The target is an Imm52 family immunity protein from Stenotrophomonas, possibly a single domain of it. Its binding site spans strands, helices and loops, mixing hydrophobic side chains with charged ones.

Target sequence: MNITLTCSLPVMQLDAEGACREAAGWIDRLSSVHPHFEEWWVLPDGPNDHHVGFRDAAATLSSIHKADEKFYREFPGAHALGSTGLALTNGRTEQLWKERGKVALVVQPASGDVTLAIYRIEAVYKAPGHMVWSLLKALSSDPRVTYARTNVQALVAGRLVVYSIDRSVYPHRDFLGWMGYVDHALLPEQLPEASRMERHGKGTLILATDLLDVAEPSAVEQVNRVEIRLAELGLLPVTDARLGG

The binder is a nanobody, numbered sequentially along its chain. Starting sequence: DVQLVESGGGLVQPGGSLRLSCAASGRTIEYYAMGWFRQAPGKEREFVVAINRLDIISDAVSLEGRFTISRDNAKNTVYLQINSLRPEDTAVYYCASSKIFFRGGRLLEELVQYWGQGTLVTVSS

Predicted starting complex, target first:
């Protein structure tokens, strides 16, 4: 299965240097969890471009500048959004991905999202849920994080199933998925449907179910009950205010 | 000199299936997020689904897994498989590309760099 852990932050209009500093901060948090998250490459922006090692600060910054300038030429008003950000991976070759597992990190200050994707997580880690929980805890340590969620996708009978699309409860709210974070202190009696909760900074880490197997109705139903409870508490973010609920 | 060309639209019965294709020329789609929008008659154009360069997929809510996006970088083509078609899926479907991913992994219409011409899907009994 593939997982996508997304943290929501306030939108920021950063320059390329600011986007680079943001990425460095997120990498620092991730590197403390496991060696597979220590070394990163900026993805190429076109066929005449190449992977840039994130540790090469000058080359990284030049890559972001070039990408931003190319985008601003097509959308002159986009300067008001700031930098386009960057996308990173933990291996520039198929061999490194076989050794480490494939991981991607997307840092886009203009959208207020930081996204970590881990591919075939059960093939690389003995305890995938523990790994995702440790990563969630590390990422949500940033006091700017207001919400976090974990999407899961897997093949079920030859079809791709994505939790947020195929199994989530609300058409116009965010989902929580497997596990996440809310910037609100919760007591266990407020969210009895969750498998685990832990206070973290000013908020709460939530494990909705031990393993989100999207093919397992009982696991999906448990996550659905957690999301319904969060919506009742006003803690499941609305994505379209016109439809609220 | 970049063009996105959709194909595969047409008339289909409710419960039927279609596969839309978006062939790109002049630009390698491998480096972009690719997605689909649709516009029903008299409605605003709405986001349907996207796949980023890392194969992270996001879609509009309430699609119930009926819409599956994929890409073939070797053919420089993006596909949209639409299953269990309903009358409310009747729309012009547009292929789109953008460099930027947004909250929830959506493409913002105002920051789409390249649009296709659209292909009409009609679902009627």
């Amino acid at each position: 299965m593939n997982i996508t852990l997304t943290c929501s932050l306030p939108v920021m209009q950063l320059d390329a240097e600011g986007a680079c500093r943001e990425a460095a901060g997120w990498i620092d948090r991730l590197s403390s969890v496991h060696p597979h998250f220590e070394e990163w490459w900026v993805l190429p922006d076109g066929p005449n471009d190449h992977h840039v090692g994130f540790r090469d600060a000058a080359a990284t910054l030049s890559s972001i500048h070039k990408a931003d300038e190319k985008f601003y030429r097509e959308f002159p008003g986009a300067h008001a959004l700031g930098s386009t950000g960057l996308a990173l991976t933990n291996g520039r070759t198929e061999q490194l991905w076989k050794e480490r597992g494939k991981v991607a990190l997307v840092v886009q200050p203009a959208s207020g999202d930081v996204t970590l994707a881990i591919y075939r997580i059960e093939a690389v880690y003995k305890a995938p849920g523990h790994m995702v929980w440790s990563l969630l805890k590390a990422l949500s340590s940033d006091p700017r994080v207001t919400y976090a969620r974990t999407n899961v996708q897997a093949l079920v009978a030859g079809r791709l199933v994505v939790y947020s699309i195929d199994r989530s409860v609300y058409p116009h709210r965010d989902f929580l998925g497997w596990m996440g974070y809310v910037d609100h202190a919760l007591l266990p009696e407020q969210l009895p449907e969750a498998s685990r909760m832990e206070r973290h900074g000013k908020g709460t880490l939530i494990l909705a179910t031990d393993l989100l197997d999207v093919a397992e109705p009982s696991a999906v139903e448990q996550v659905n009950r957690v999301e319904i409870r969060l919506a009742e508490l006003g803690l499941l973010p609305v994505t379209d205010a016109r439809l609220g609920g | 000199d970049v063009q996105l060309v959709e194909s595969g639209g047409g008339l289909v019965q409710p419960g039927g299936s279609l596969r839309l294709s978006c062939a790109a020329s002049g630009r390698t789609i491998e480096y972009y997020a690719m997605g689909w929008f649709r516009q029903a008659p008299g409605k605003e154009r709405e986001f349907v689904v996207a796949i980023n360069r890392l194969d992270i997929i996001s879609d509009a809510v309430s699609l119930e897994g009926r819409f599956t996006i994929s890409r073939d970088n070797a053919k420089n083509t993006v596909y949209l498989q639409i299953n269990s078609l309903r009358p409310e899926d009747t729309a012009v479907y547009y292929c789109a590309s953008s460099k930027i991913f947004f909250r929830g992994g959506r493409l913002l219409e105002e920051l789409v760099q390249y649009w296709g011409q659209g292909t009409l899907v009609t679902v009627s009994s």

All structures and binding outcomes here are computed, not measured. Each variant is compared with its parent, the best design so far.

Would L54F with I57T tighten or loosen the grip on the target?

Prediction: Loosen it greatly. In the parent's CDR2, Leu54 rests against the target's Leu43 and Ala104, its backbone hydrogen-bonded to Tyr119, while Ile57 meets the target's Ile165. The variant cannot be placed reliably. Phenylalanine may crowd the first spot, or threonine may offer too little hydrophobic surface at the second.

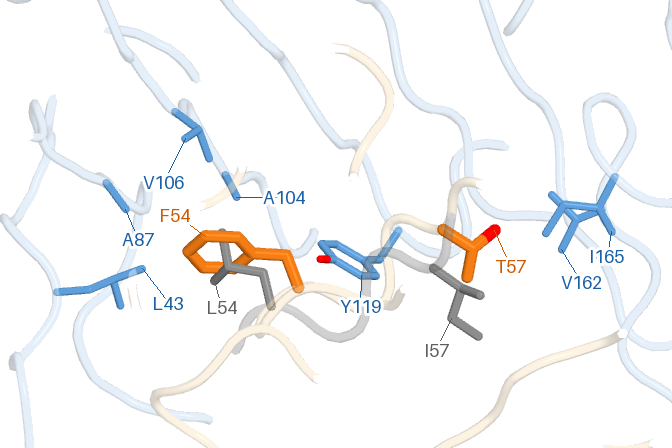
L54F and I57T near the target's Leu43, Ala104, Tyr119 and Ile165, with old side chains gray, new ones orange and target residues blue. Here and below, any dashes link polar atoms that lie close in one sampled model; the text follows the consensus of the predictions, so the two can differ.

What is the expected affinity change for the R27E, R53V variant?

Prediction: A decrease. Reversing the charge at CDR1 position 27 should relieve repulsion from the target's Lys70. However, Arg53 in CDR2 lies along the target's Leu43 and hydrogen-bonds to the Pro44 backbone, a bond valine's side chain cannot make. That loss may dominate, though the modelled pose is uncertain.

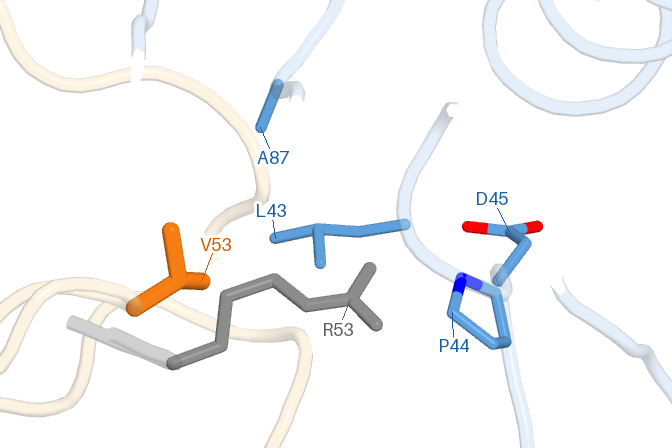
R53V beside the target's Leu43, Pro44 and Asp45.

How does the I100A, L111F variant stack up against the parent on binding?

Prediction: Ahead of it. In CDR3, shortening Ile100 to alanine gives up the target's Thr84 but keeps Phe71. Phe111 retains leucine's contacts with the target's Phe71 and Leu81 and adds Phe75, so an aromatic ring plausibly suits this hydrophobic patch. Both changes carry forward.

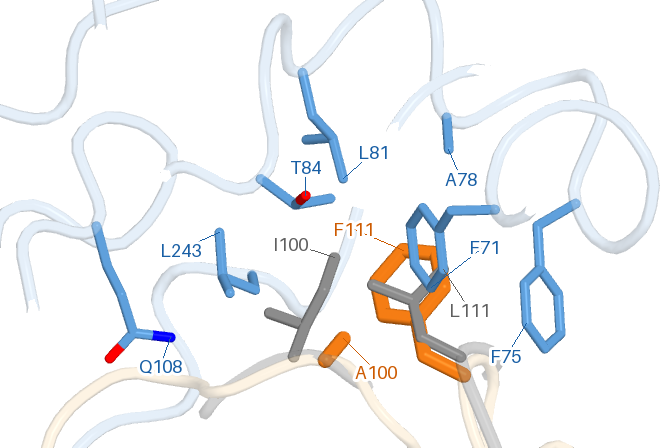
I100A and L111F with the target's Phe71, Phe75, Leu81 and Thr84.

Do I56F and R103H render the binder less effective at binding the target?

Prediction: Yes, far less effective. The parent's Ile56 sits on the target's strand residue Ala117, and its Arg103 lies against the target's Asp113, with a backbone hydrogen bond. No trustworthy pose emerges. A ring may be too bulky at 56, but the histidine could also be responsible.

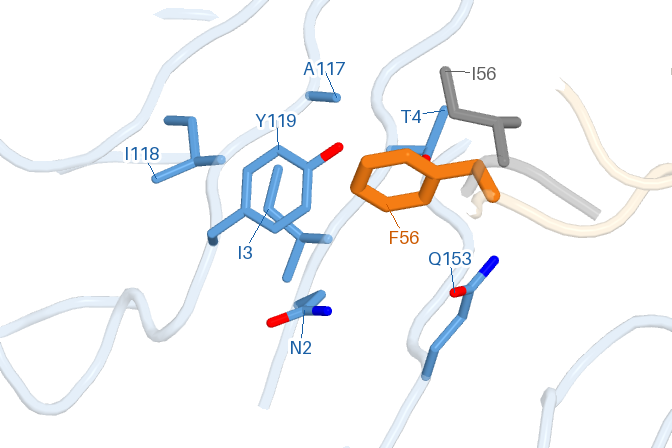
I56F near the target's Thr4, Ala117 and Tyr119.

Is complex formation favoured or disfavoured by I57L with R103F?

Prediction: Favoured. Leu57 keeps the target's Ile165 and also reaches Val162. Phe103 trades arginine's hold on the target's Asp113 for contacts with Leu81, Ala110 and Ser111. Nearby, the binder's Phe101 gains the target's Ala87, and the backbone hydrogen bond to Gln108 passes from Phe101 to Phe102. Broader hydrophobic contact probably helps, and both changes are kept.

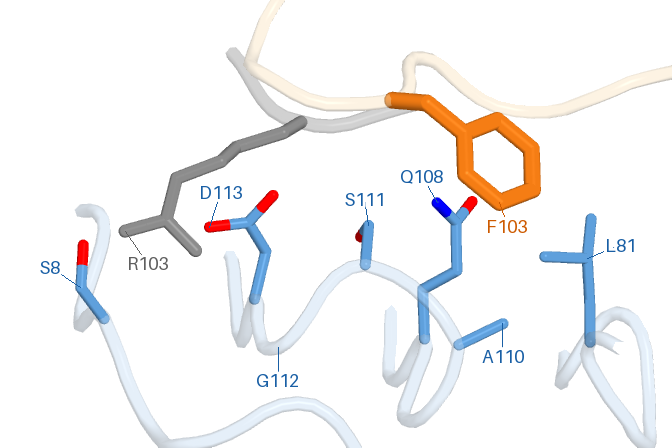
R103F among the target's Leu81, Ala110, Ser111 and Asp113.

Would L57Y with V112M tighten or loosen the grip?

Prediction: Tighten it. Tyr57 holds the target's Val162 and Ile165 and extends to Gln153 and Leu160, as befits a large ring with a polar tip. Binder position 112 only grazes the target's Phe75 before and after. Tyrosine is therefore the likelier contributor, though the changes are not tested apart. Both join the parent.

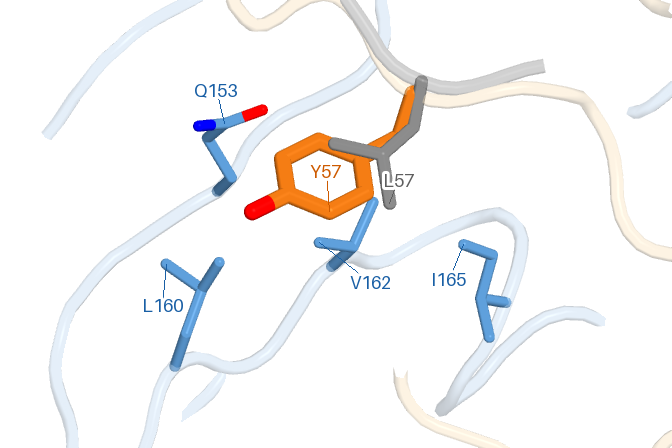
L57Y with the target's Gln153, Leu160, Val162 and Ile165.

What affinity change is expected from Y31F with F111M?

Prediction: A large decrease. Tyr31 in CDR1 lies along the target's loop from Pro44 to Pro47, and Phe111 meets the target's Phe71, Phe75 and Leu81. The variant, which has no dependable pose, removes a hydroxyl from one and a ring from the other. Either could matter.

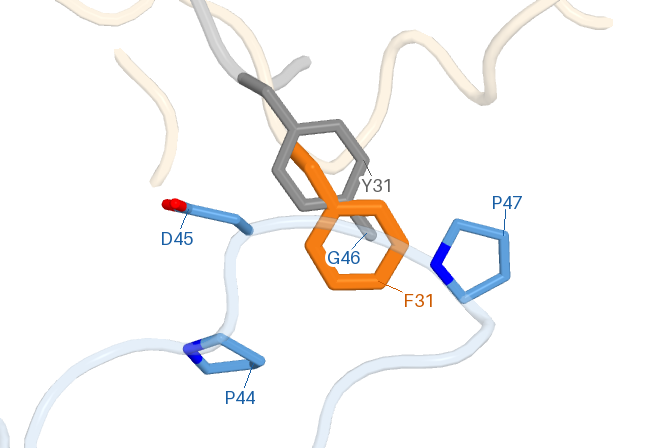
Y31F against the target's Pro44, Asp45, Gly46 and Pro47.

How does the F102L, G105L variant compare with the parent on binding?

Prediction: Far behind it. Leu102 only brushes the target's Gln108, losing Phe102's backbone hydrogen bond. Gly105 skims the target's Arg149, whereas Leu105 finds no lasting partner. The binder's Asp59 also loses its salt bridge to Arg149, and its Ala60 leaves the target's Ile165. These distant losses suggest that altering CDR3 shifts the binder's seating.

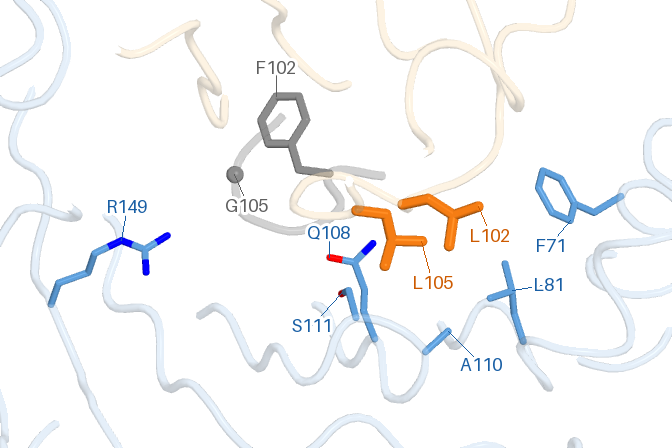
F102L and G105L near the target's Gln108 and Arg149.

Do Y31R and F111S make the binder less effective?

Prediction: Yes, much less effective. Arginine replaces the flat ring on the target's Pro44 to Pro47 loop, and serine is small and polar for the patch around the target's Phe71. Both plausibly sacrifice packing, but the pose is too uncertain to confirm it.

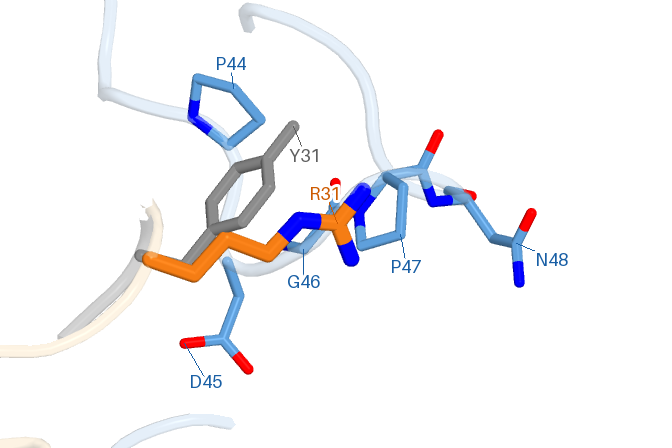
Y31R by the target's Pro44 to Asn48, with the variant laid onto the parent's pose.

Is complex formation favoured or disfavoured by S58T with F102H?

Prediction: Strongly disfavoured. The parent's Ser58 lightly touches the target's Ser164 and Ile165, and its Phe102 bonds to the target's Gln108 through the backbone, which histidine could also do. The variant has no reliable placement, and these contacts do not explain why.

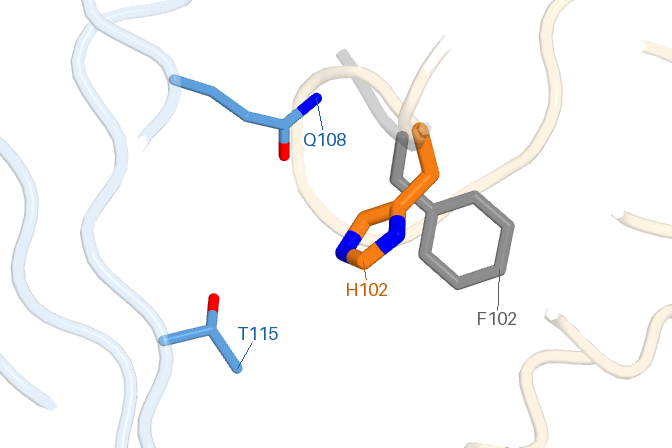
F102H near the target's Gln108 and Thr115.

Would Y31S with R106L tighten or loosen the grip?

Prediction: Loosen it sharply. Serine offers little surface to the target's Pro44 to Pro47 loop. Arg106 in CDR3 hydrogen-bonds to the target's Thr239 and leans on Ala241, and leucine's side chain cannot form such a bond. With the pose unresolved, either loss may be responsible.

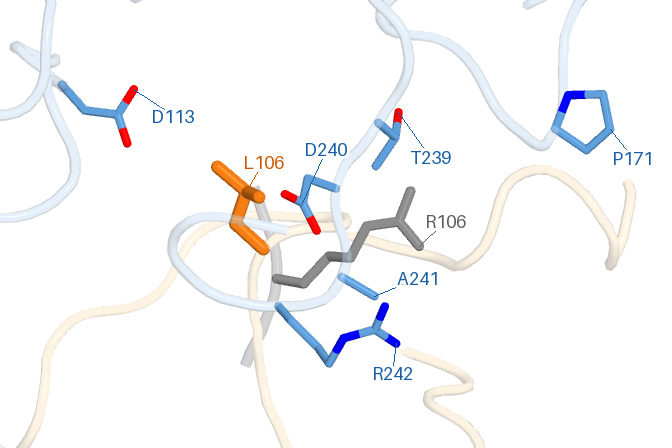
R106L near the target's Thr239 and Ala241, with the variant laid onto the parent's pose.

What is the expected affinity change for L54M with F103N?

Prediction: A steep decrease. Flexible methionine may fit less snugly than Leu54 against the target's Leu43 and Ala104. Polar asparagine replaces a ring that, in this parent, contacts the target's Ala110, Ser111 and Leu243. No convincing pose is available to test either explanation.

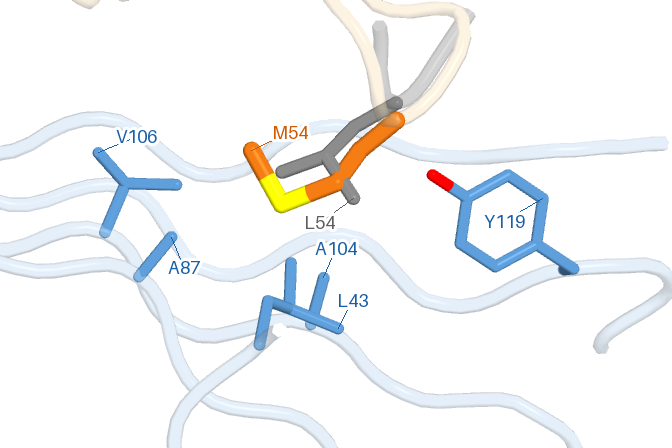
L54M near the target's Leu43, Ala104 and Tyr119.

Where does the D55N, G104F variant stand against the parent on binding?

Prediction: Far behind it. The parent's Asp55 and Gly104 merely graze the target's Gln153 and Asp113, respectively. The variant docks differently: Asn55 has no stable contact, and Phe104 meets the target's Asn2 to Thr4, Asn151 to Gln153, and Val162. The original pose may leave no room for a ring at 104.

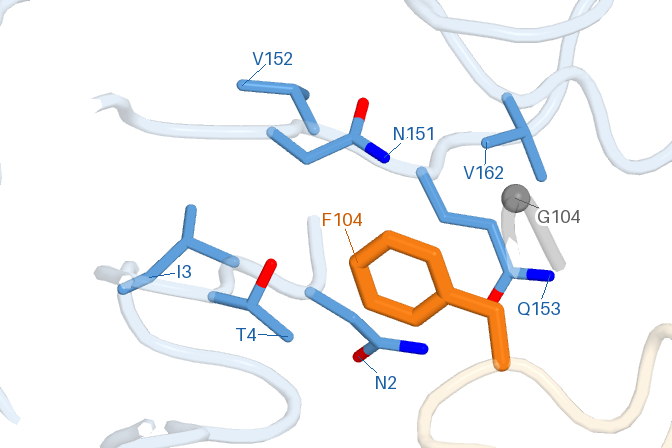
G104F with the target's Asn2, Thr4, Gln153 and Val162, and the parent laid onto the variant's pose.

Do K99R and Q113D render the binder less effective?

Prediction: Yes, far less effective. In CDR3, Arg99 keeps Lys99's salt bridge to the target's Asp45 but loses the packing and the hydrogen bond to that residue's backbone, and presses against the target's positive Lys70. The binder's Asp113 still meets the target's Glu74 and Phe75, but puts a negative charge beside the glutamate. Repulsion may hurt at both spots. The salt bridge from the binder's Asp59 to Arg149 also disappears.

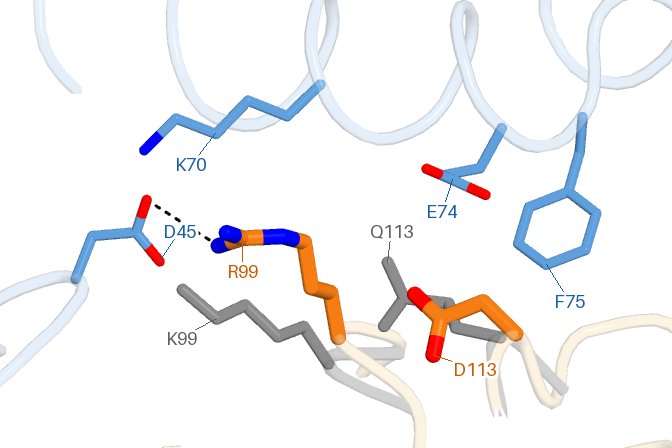
K99R and Q113D with the target's Asp45, Lys70, Glu74 and Phe75.

Is complex formation favoured or disfavoured by Y31R with Y57L?

Prediction: Heavily disfavoured. The target's Pro44 to Pro47 loop loses its aromatic partner, and binder position 57 returns to leucine, which earlier fell short of the target's Gln153 and Leu160. The pose is doubtful. Every Tyr31 replacement fares badly, suggesting that tyrosine matters, although each comes with another change.

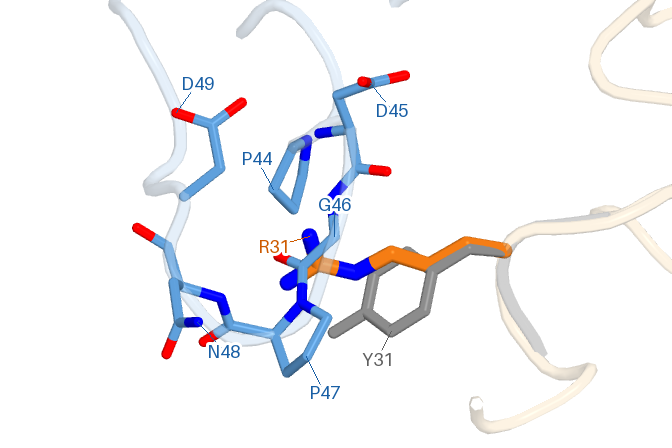
Y31R by the target's Pro44 to Asp49, with the variant laid onto the parent's pose.

Would L54I with L108H tighten or loosen the grip?

Prediction: Loosen it considerably. Ile54 keeps the target's Ala104 and the backbone bond to Tyr119 but misses Leu43. In CDR3, His108 gives up leucine's contact with the target's Leu243. The binder's Tyr57 also slips off the target's Ile165, and its Asp59 loses Arg149. Leucine's shape seems to suit position 54, though no variant isolates it.

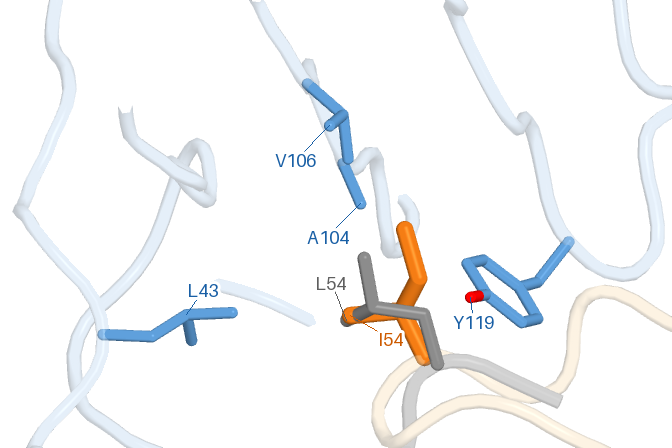
L54I with the target's Leu43, Ala104, Val106 and Tyr119.

The best design overall carries I57Y, I100A, R103F, L111F and V112M. It is predicted to bind far better than the start, with a confidently modelled interface.

Final sequence: DVQLVESGGGLVQPGGSLRLSCAASGRTIEYYAMGWFRQAPGKEREFVVAINRLDIYSDAVSLEGRFTISRDNAKNTVYLQINSLRPEDTAVYYCASSKAFFFGGRLLEEFMQYWGQGTLVTVSS

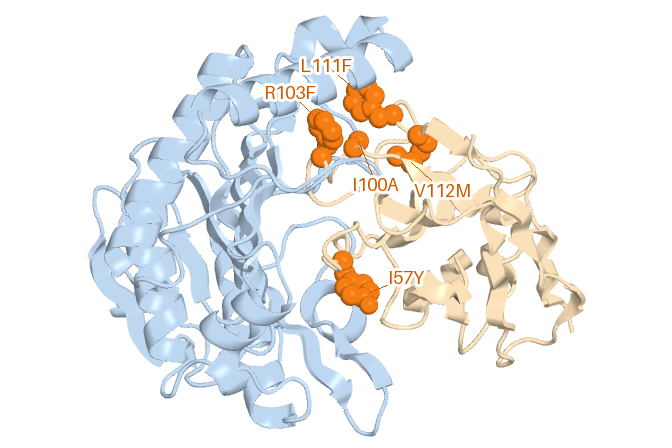
The final complex, target pale blue and binder pale orange, with side chains that differ from the start as orange spheres.

Against this target, the predictions favour aromatic side chains on hydrophobic patches: binder Tyr57 on the target's Leu160, Val162 and Ile165, Phe103 by Ala110 and Leu243, and Phe111 on Phe71, Phe75 and Leu81, with alanine sufficient at binder position 100. They favour retaining the binder's Tyr31 along the proline-bearing loop, aliphatic Leu54, Ile56 and Leu108, and Phe101 and Phe102 beside the target's Gln108. Polar anchors run from the binder's Arg53, Asp59, Lys99 and Arg106 to the target's Pro44, Arg149, Asp45 and Thr239, respectively.

The predictions discourage bulk at the binder's Gly104 and Gly105, small polar replacements for its aromatic residues, and negative charge near the target's Glu74. Because all changes come in pairs, these preferences for single positions remain inferences.